Antibody Fv variants against TsaE

The target is the tRNA threonylcarbamoyladenosine biosynthesis protein TsaE from Bdellovibrionales: MSDKKSLFQFEVDQISDYQKIIHAMKAFLSVKTCVLLHGDLAAGKTTFVQEFCRSFAIENVSSPTFSIHQSYKNTQIQIDHFDLYRLENAEDIETSGLWDVFAKDRGLIFIEWPSRIEIQDLPLDWKLFDVQFQVVSGEKRIVTVNLLN

The starting Fv, numbered sequentially along each chain: VH: EVQLQESGPSLVKPSQTLSLTCSVTGDSVTDSGASWIRKFPGNKLEYMGYINFNGNTYYHPSLKSRISITRDTSKNQHYLQLSSVTTEDTATYYCANNGGGYWGEGTLVTVSA VL: DIVLTQSPATLSVTPGDSVSLSCRASQSVKRQLHWYQQKSHESPRLLIKYASILESGIPSRFSGSGSGTDFTLSINSVETEDFGMYFCQQFMIKTLTFGGGTKLEIK

Folding the sequences together gives this model.
């Protein structure tokens, strides 16, 4: 029943508070890491990815809600950011390029709205984080980080 | 450069427990996981089980009552235990990373009275 | 369990021939299928990831295709070093399984 391991829980009152979570997570990243982002619209998922990218000196990160996939790269890291909200079936997932990204030898993948895929479909050799965003009030969030595998 | 090496006995008697070690260099056992695979006479491969990044394990249903996969992070090793062996457990045993890109050389284990 | 059925069981060819090896899954594994080569007295070597992605260092005469339940490994112009066993392996479900293998041998 408990396949996942709870790592952290943080209260977030402002955007800069995400850096504490990101710093904590960086100690657990592997060469192949996937981060599943759960939360309602406007819960902070895209902002979290933007702050994660900023921590690697990657700026001007845009939301992939309409484009499905955004990719960012520098000398340190390759980041792929997917938003599956608009995808409805397995054929949509196949044509999104998601599996081609998982075939790479390294990288950091962020997936918003991961309920569109089955977690057991994800490759065994990618480290899987589960990040839950719970809106408490206005700007306040509770963010919970789990290691699924 | 990641390297894996199996070690353990080459001969085990029926009803005993087979114990093998996989020593890992060039990577941490917590950053790659580990899989155990065996090859039977006749060239059939069986995926026996794996251990994940968080230490959780999966075992093939046919082996679930007899198999244990563990690790020691301080020694950077994985372990396979297979209890109550019979001659049908005679095989070459491999450890590999969970992605399948790195395999040990394999070790032949014969189960014989 | 997901059963992978490989055919043919044995394929005898002359170097220079082009061949195709089949792997059929008992239920969809989407693209979560790898191909391995194992030569005599060697460990398996990963050839193809995710049905069609060539592993780094593998010659371009190898290619993979298919999705769902039907998969093909193709070798264009077989070389003498290609003889050996070929296995498919699914990783979609935690009941990870290998196919029965195809032996590629010299005619």
């Amino acid at each position: 029943m408990s396949d996942k391991k709870s790592l952290f829980q943080f209260e977030v009152d402002q955007i800069s508070d995400y850096q504490k979570i990101i710093h904590a997570m960086k100690a657990f990243l592997s060469v192949k890491t996937c981060v599943l982002l759960h939360g309602d619209l406007a819960a902070g998922k895209t902002t979290f990815v933007q702050e994660f990218c900023r921590s690697f000196a990657i700026e001007n990160v845009s939301s992939p809600t309409f484009s499905i996939h955004q990719s960012y790269k520098n000398t340190q890291i390759q980041i792929d950011h997917f938003d599956l909200y608009r995808l409805e079936n397995a054929e949509d997932i196949e044509t999104s390029g998601l599996w081609d990204v998982f075939a790479k030898d390294r990288g950091l993948i962020f997936i918003e709205w991961p309920s569109r895929i089955e977690i057991q479909d994800l490759p065994l050799d990618w480290k899987l984080f589960d990040v839950q965003f719970q809106v408490v009030s206005g700007e306040k969030r509770i963010v919970t980080v789990n290691l699924l595998n | 450069e990641v390297q894996l090496q199996e070690s353990g006995p080459s001969l085990v008697k029926p009803s005993q427990t087979l114990s093998l070690t996989c020593s890992v260099t060039g990577d941490s056992v917590t950053d790659s996981g580990a899989s155990w695979i065996r090859k039977f006479p006749g060239n059939k491969l069986e995926y026996m089980g794996y251990i994940n990044f968080n230490g959780n394990t999966y075992y093939h249903p046919s082996l679930k009552s007899r198999i244990s996969i563990t690790r020691d992070t301080s020694k950077n090793q994985h372990y396979l235990q297979l209890s109550s062996v019979t001659t049908e457990d005679t095989a070459t045993y491999y450890c590999a990373n969970n992605g399948g890109g790195y395999w040990g050389e394999g070790t032949l284990v014969t189960v014989s009275a | 369990d997901i059963v992978l059925t490989q055919s043919p069981a044995t394929l005898s060819v002359t170097p220079g021939d082009s061949v195709s090896l089949s792997c059929r899954a008992s239920q969809s594994v989407k693209r979560q299928l790898h191909w391995y080569q194992q030569k005599s007295h060697e460990s398996p070597r990963l050839l193809i990831k995710y049905a069609s992605i060539l592993e780094s260092g593998i010659p371009s005469r190898f290619s993979g295709s298919g999705s769902g339940t039907d998969f093909t490994l193709s070798i264009n112009s077989v070389e003498t070093e290609d003889f050996g066993m070929y296995f498919c392996q699914q990783f979609m479900i935690k009941t990870l399984t290998f196919g029965g293998g195809t032996k590629l041998e010299i005619k």

All structures and effects on binding here are computed, not measured.

1. Heavy F53L and N56E come with light Y50V and F91R. In CDR-H2, Phe53 lies against target Asp125, Trp126, Lys127 and Asn149, and Asn56 hydrogen-bonds to the target Asp3 backbone. Light Tyr50 (CDR-L2) covers target Phe102, Ala103 and Pro123, and light Phe91 (CDR-L3) also meets Pro123. The variant's predicted affinity trails the starting design's by far. No reliable complex emerges; lost aromatic surface and a carboxylate near Asp3 are possible causes.

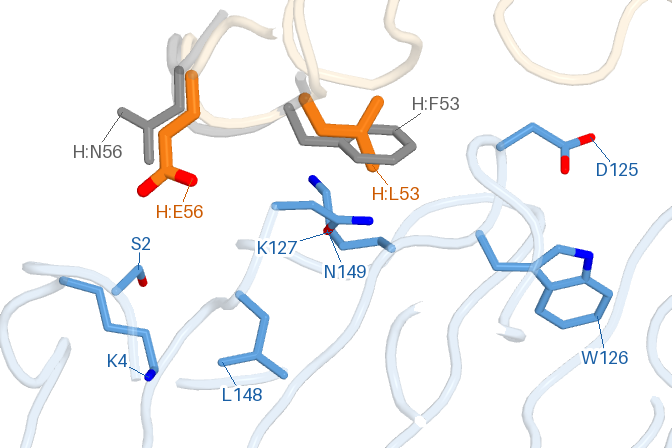
Heavy F53L and N56E near target Asp125, Trp126, Lys127 and Asn149, with old side chains gray, new ones orange and target residues blue. Here and below, any dashes link polar atoms that lie close in one sampled model; a bond that most other predictions lack is treated as absent in the text.

2. Light K49R and Y50R replace Tyr50 and the neighboring framework lysine, which bonds to the target Ala103 backbone and pairs with target Asp105. Compared with the running best, the pair is predicted to reduce affinity sharply. The binding mode becomes uncertain. Arginine keeps the charge at 49, but may be a poor replacement for a ring over the nonpolar patch at 50.

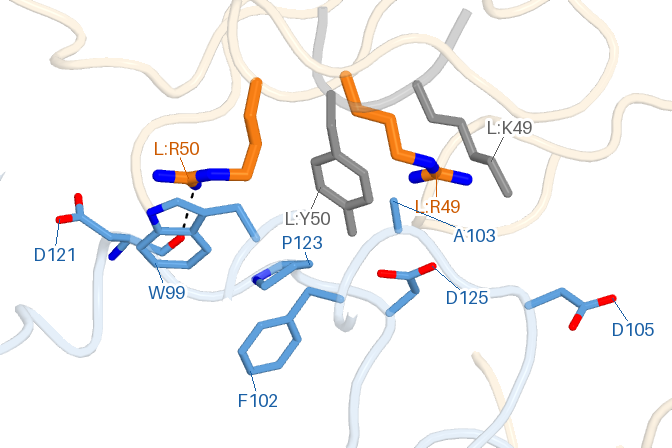
Light Y50R and K49R near target Phe102, Ala103, Asp105 and Pro123.

3. Light R31K and F91N replace a CDR-L1 arginine that contacts target Glu94 and forms a salt bridge with Asp100, and the ring on target Pro123. With both introduced, the predicted verdict for binding is improvement, and they are carried forward. Lys31 keeps Glu94 but lacks the salt bridge, Asn91 only grazes target Leu124, and heavy Asp31 gains a backbone hydrogen bond to target Ser30. These contacts do not readily explain the gain.

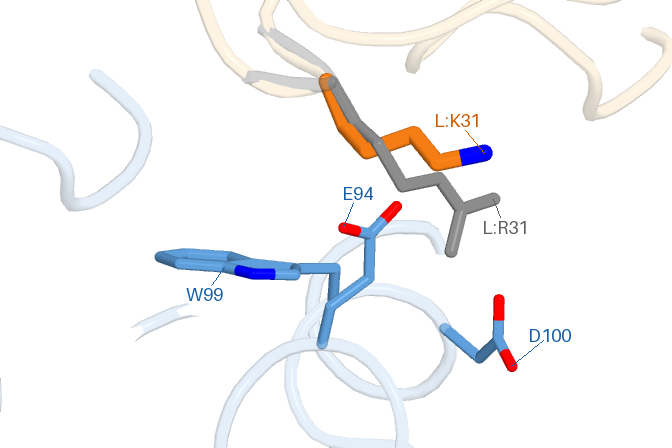
Light R31K near target Glu94, Trp99 and Asp100.

4. Heavy Y50E and light I53W alter side chains resting on target Leu124 and Ala103, respectively. The affinity they confer is predicted to fall far below that of the running best. The Fv cannot be placed with confidence. A charge beside leucine may be costly, or tryptophan may crowd the helix bearing Ala103.

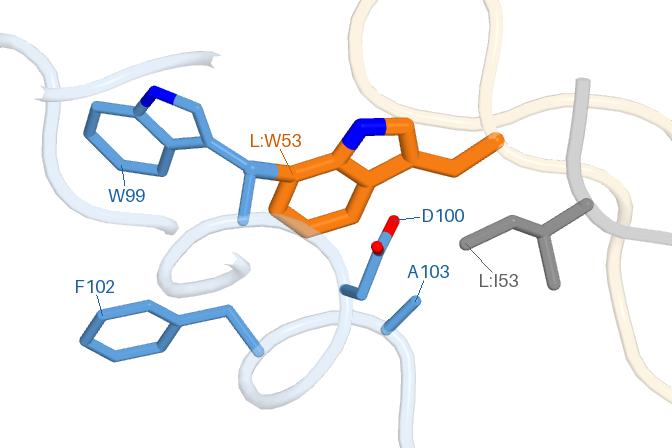
Light I53W near target Phe102 and Ala103.

5. Heavy D31E and F53A accompany light K30S and Q32Y. Heavy Asp31 (CDR-H1) has its bond to target Ser30, and Phe53 spans target Asp125 to Lys127. Light Lys30 pairs with target Asp121, whose backbone bonds to light Gln32. The set is predicted to reduce affinity greatly relative to the running best. There is no dependable geometry to inspect, though alanine presumably leaves much of the Phe53 footprint uncovered.

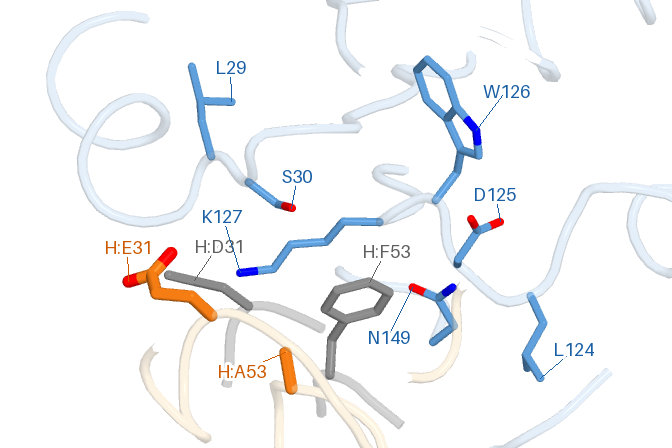
Heavy F53A and D31E, laid onto the earlier design's pose, near target Ser30, Trp126 and Lys127.

6. Heavy Y50Q and N52I replace the CDR-H2 residues touching target Leu124 and Asn149, respectively. If they are introduced, the expected verdict is severe impairment. The docking is again unresolved. Since neutral glutamine fails here as glutamate did, losing the ring may matter more than charge, although both came with another substitution.

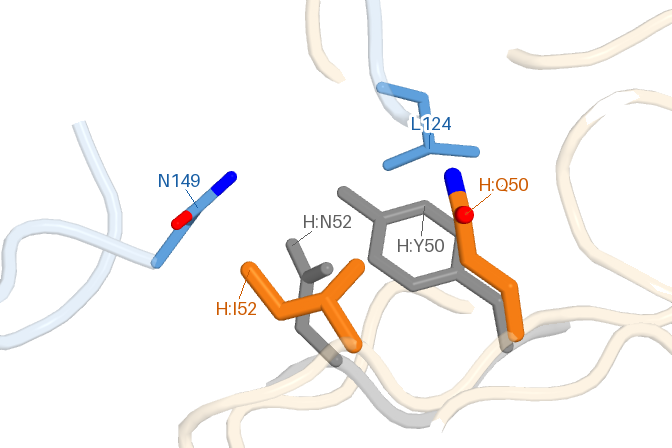
Heavy N52I and Y50Q, laid onto the earlier design's pose, near target Leu124 and Asn149.

7. Heavy G33L and N54S join light Q32V and I53T. Heavy Gly33 has no stable contact, while Asn54 touches target Leu147 and bonds to the backbones of Asp3 and Asn149. Light Gln32 bonds to target Asp121, and Ile53 meets target Ala103. The variant's predicted affinity exceeds that of the running best, which it replaces. Leu33 now reaches Leu124, Ser54 keeps the Asn149 backbone bonds, Val32 brushes target Trp99 and Asp121, and Thr53 stays on Ala103. Heavy Asn52 bonds to Asp3 as Asn56 loses its bond there. Extra nonpolar cover for Leu124 plausibly helps, but is not isolated.

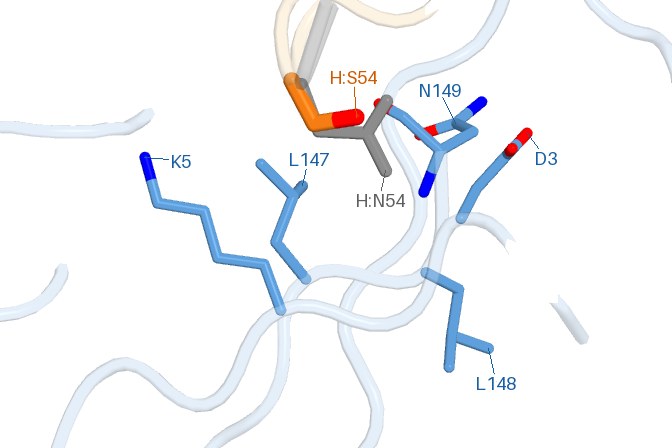
Heavy N54S near target Asp3, Leu147 and Asn149.

8. Heavy Y58K comes with light K30E, N91Y and K94W. Heavy Tyr58 bonds to target Asp3, light Lys30 pairs with target Asp121, and light Asn91 and Lys94 skim target Leu124. Against the running best, the combination is predicted to reduce affinity substantially. Lys58 and Trp94 find no lasting partner, Asn52 loses Asp3, and Tyr91 contacts Leu124 and target Asp125. Glu30 bonds to target Trp99 but sits close to Asp121, so repulsion is a likely contributor.

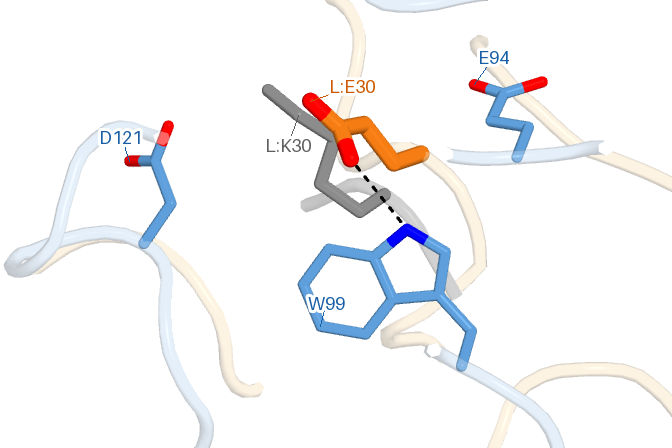
Light K30E near target Glu94, Trp99 and Asp121.

9. Heavy F53Y and Y58H accompany light Y50K and N91I. Heavy Phe53 lies along target Asp125 to Lys127, and Tyr58 holds target Asp3. Light Tyr50 covers its nonpolar patch and now bonds to Asp125, while Asn91 makes only glancing contacts. The predicted verdict on introducing them is impairment. Tyr53 and His58 largely preserve their contacts, and Ile91 forms a backbone bond with target Leu124. Lys50 pairs with Asp125 but trades packing against target Phe102 for a backbone bond and approaches target Lys32. Light Lys49 and Thr53 lose target Ala103. The salt bridge probably cannot make up for the ring.

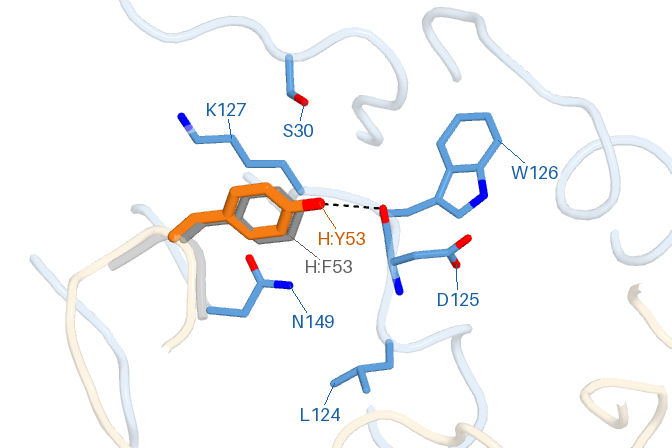
Heavy F53Y near target Asp125, Trp126, Lys127 and Asn149.

10. Light K30N and M92I replace residues that both touch target Asp121, the lysine through a salt bridge. Their computed affinity exceeds that of the running best, and both are kept. Asn30 hydrogen-bonds to Asp121 and leans on target Trp99, while Ile92 retains the methionine's contact. A neutral amide may suit this spot by reaching the tryptophan without repelling the aspartate.

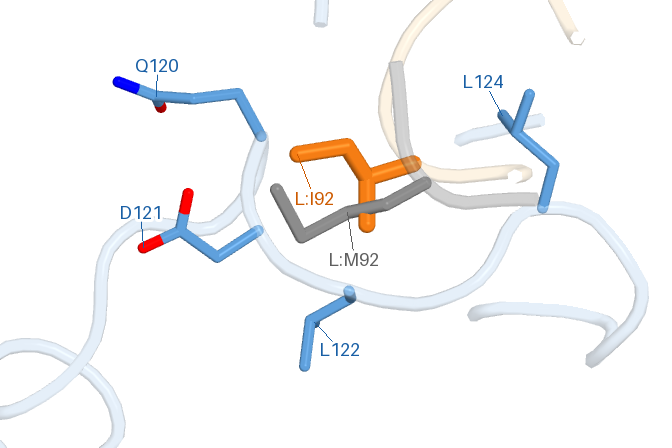
Light M92I near target Gln120, Asp121 and Leu124.

11. Heavy L33I alters a contact with target Leu124, and light K31F replaces a lysine that now touches target Glu94 and Trp99 and pairs with Asp100. The two are predicted to reduce affinity markedly from the running best. Ile33 still meets Leu124, but Phe31 keeps only Trp99, which light Asn30 and Val32 both lose. Light Thr53 also leaves target Ala103. Removing a positive charge from this acidic helix is the likelier cause.

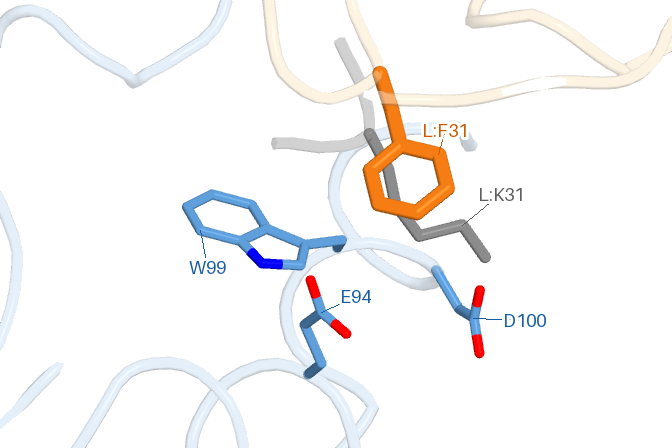
Light K31F near target Glu94, Trp99 and Asp100.

12. Heavy S54T and G99D change a serine that touches target Leu147 and bonds to the Asn149 backbone, and a CDR-H3 glycine that skims target Asp125. If both are introduced, the modelled verdict is major impairment. Thr54 adds contact with target Lys5 but loses the side-chain bond to Asn149. Asp99 pairs with target Lys32 yet presses against Asp125, which loses its bond to light Asn91. Adjacent carboxylates may outweigh the new salt bridge.

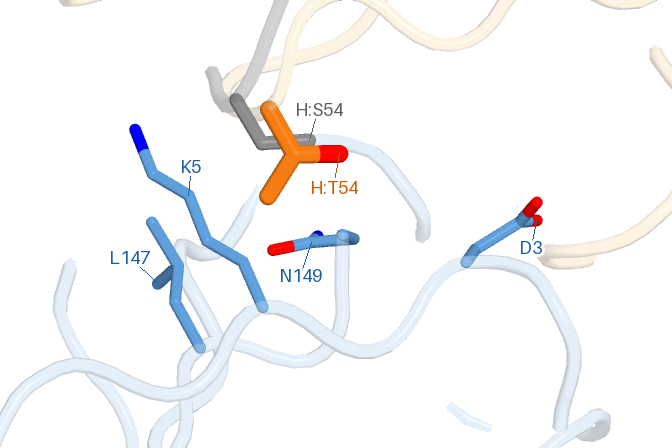
Heavy S54T near target Lys5, Leu147 and Asn149.

13. Heavy N98H comes with light Y50W and I93N. Heavy Asn98 grazes target Lys32 and Asp125, light Tyr50 has its patch and its Asp125 bond, and light Ile93 grazes target Gln120 and Leu124. The variant's predicted affinity trails the running best's by a wide margin. His98 and Asn93 remain peripheral. Trp50 covers the same patch without bonding to Asp125, and light residues 30 to 32 leave target Trp99, although Lys31 pairs with target Glu94. The larger ring may displace CDR-L1.

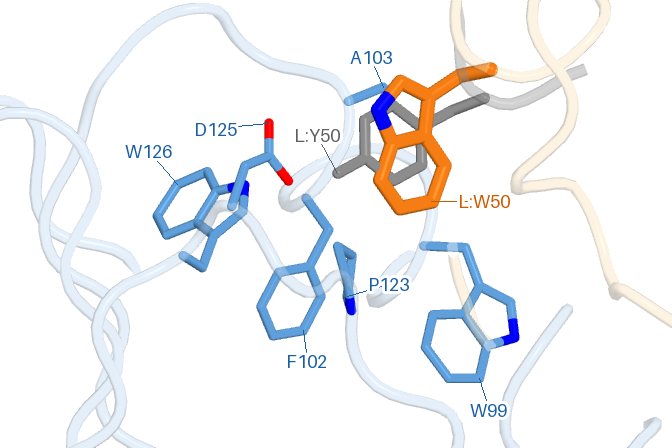
Light Y50W near target Phe102, Ala103, Pro123 and Asp125.

14. Heavy Y58N joins light I93L and T95S. Tyr58 bonds to target Asp3, Ile93 is at the fringe of target Gln120 and Leu124, and Thr95 has no regular partner. Compared with the running best, they are predicted to enhance affinity, and are carried forward. Asn58 gives up Asp3 and Ser95 just reaches Leu124. Leu93 nestles among target Ile119, Gln120, Leu124, Leu128 and Asn149, with backbone bonds to Gln120 and Leu122. Light Lys94 also bonds to the Gln120 backbone, while light Asn91 exchanges its Asp125 bond for packing against Leu124. Leucine's shape probably lets CDR-L3 seat more deeply, though its share is not isolated.

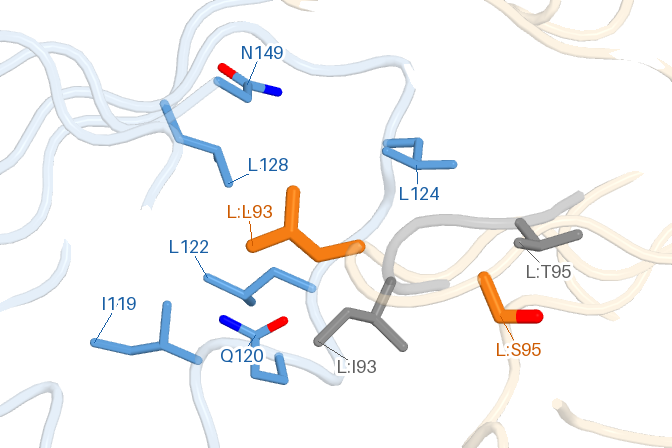
Light I93L and T95S near target Ile119, Gln120, Leu122, Leu124 and Leu128.

Variant 14 is the overall best, with a confidently modelled interface and predicted binding far better than the start: VH: EVQLQESGPSLVKPSQTLSLTCSVTGDSVTDSLASWIRKFPGNKLEYMGYINFSGNTNYHPSLKSRISITRDTSKNQHYLQLSSVTTEDTATYYCANNGGGYWGEGTLVTVSA VL: DIVLTQSPATLSVTPGDSVSLSCRASQSVNKVLHWYQQKSHESPRLLIKYASTLESGIPSRFSGSGSGTDFTLSINSVETEDFGMYFCQQNILKSLTFGGGTKLEIK

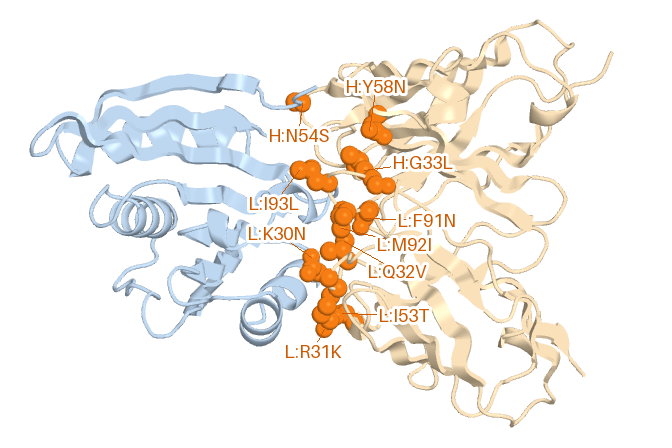
The final complex, with the target pale blue, the binder pale orange and side chains that differ from the start as orange spheres.

The predictions favor a binder that surrounds target Leu124 with nonpolar side chains, here heavy Leu33 and Tyr50 and light Leu93 and Leu96, and pairs its CDR-L3 backbone with the target's at Gln120, Leu122 and Leu124. They favor phenylalanine at heavy 53 along target Asp125 to Lys127, and tyrosine at light 50 over target Phe102, Ala103 and Pro123, with its hydroxyl available to Asp125. Small polar residues suit heavy 54, by target Asn149, and light 30, by target Trp99 and Asp121. Lysines at light 31 and 49 complement target Asp100 and Asp105.

Since substitutions always came in groups, each preference is an inference. The predictions argue against carboxylates beside target Asp121 or Asp125, an uncharged ring at light 31, and replacing the aromatics at heavy 50, heavy 53 or light 50. They do not reward every polar bond: the best design dispenses with light Lys30's salt bridge and heavy Tyr58's hydrogen bond.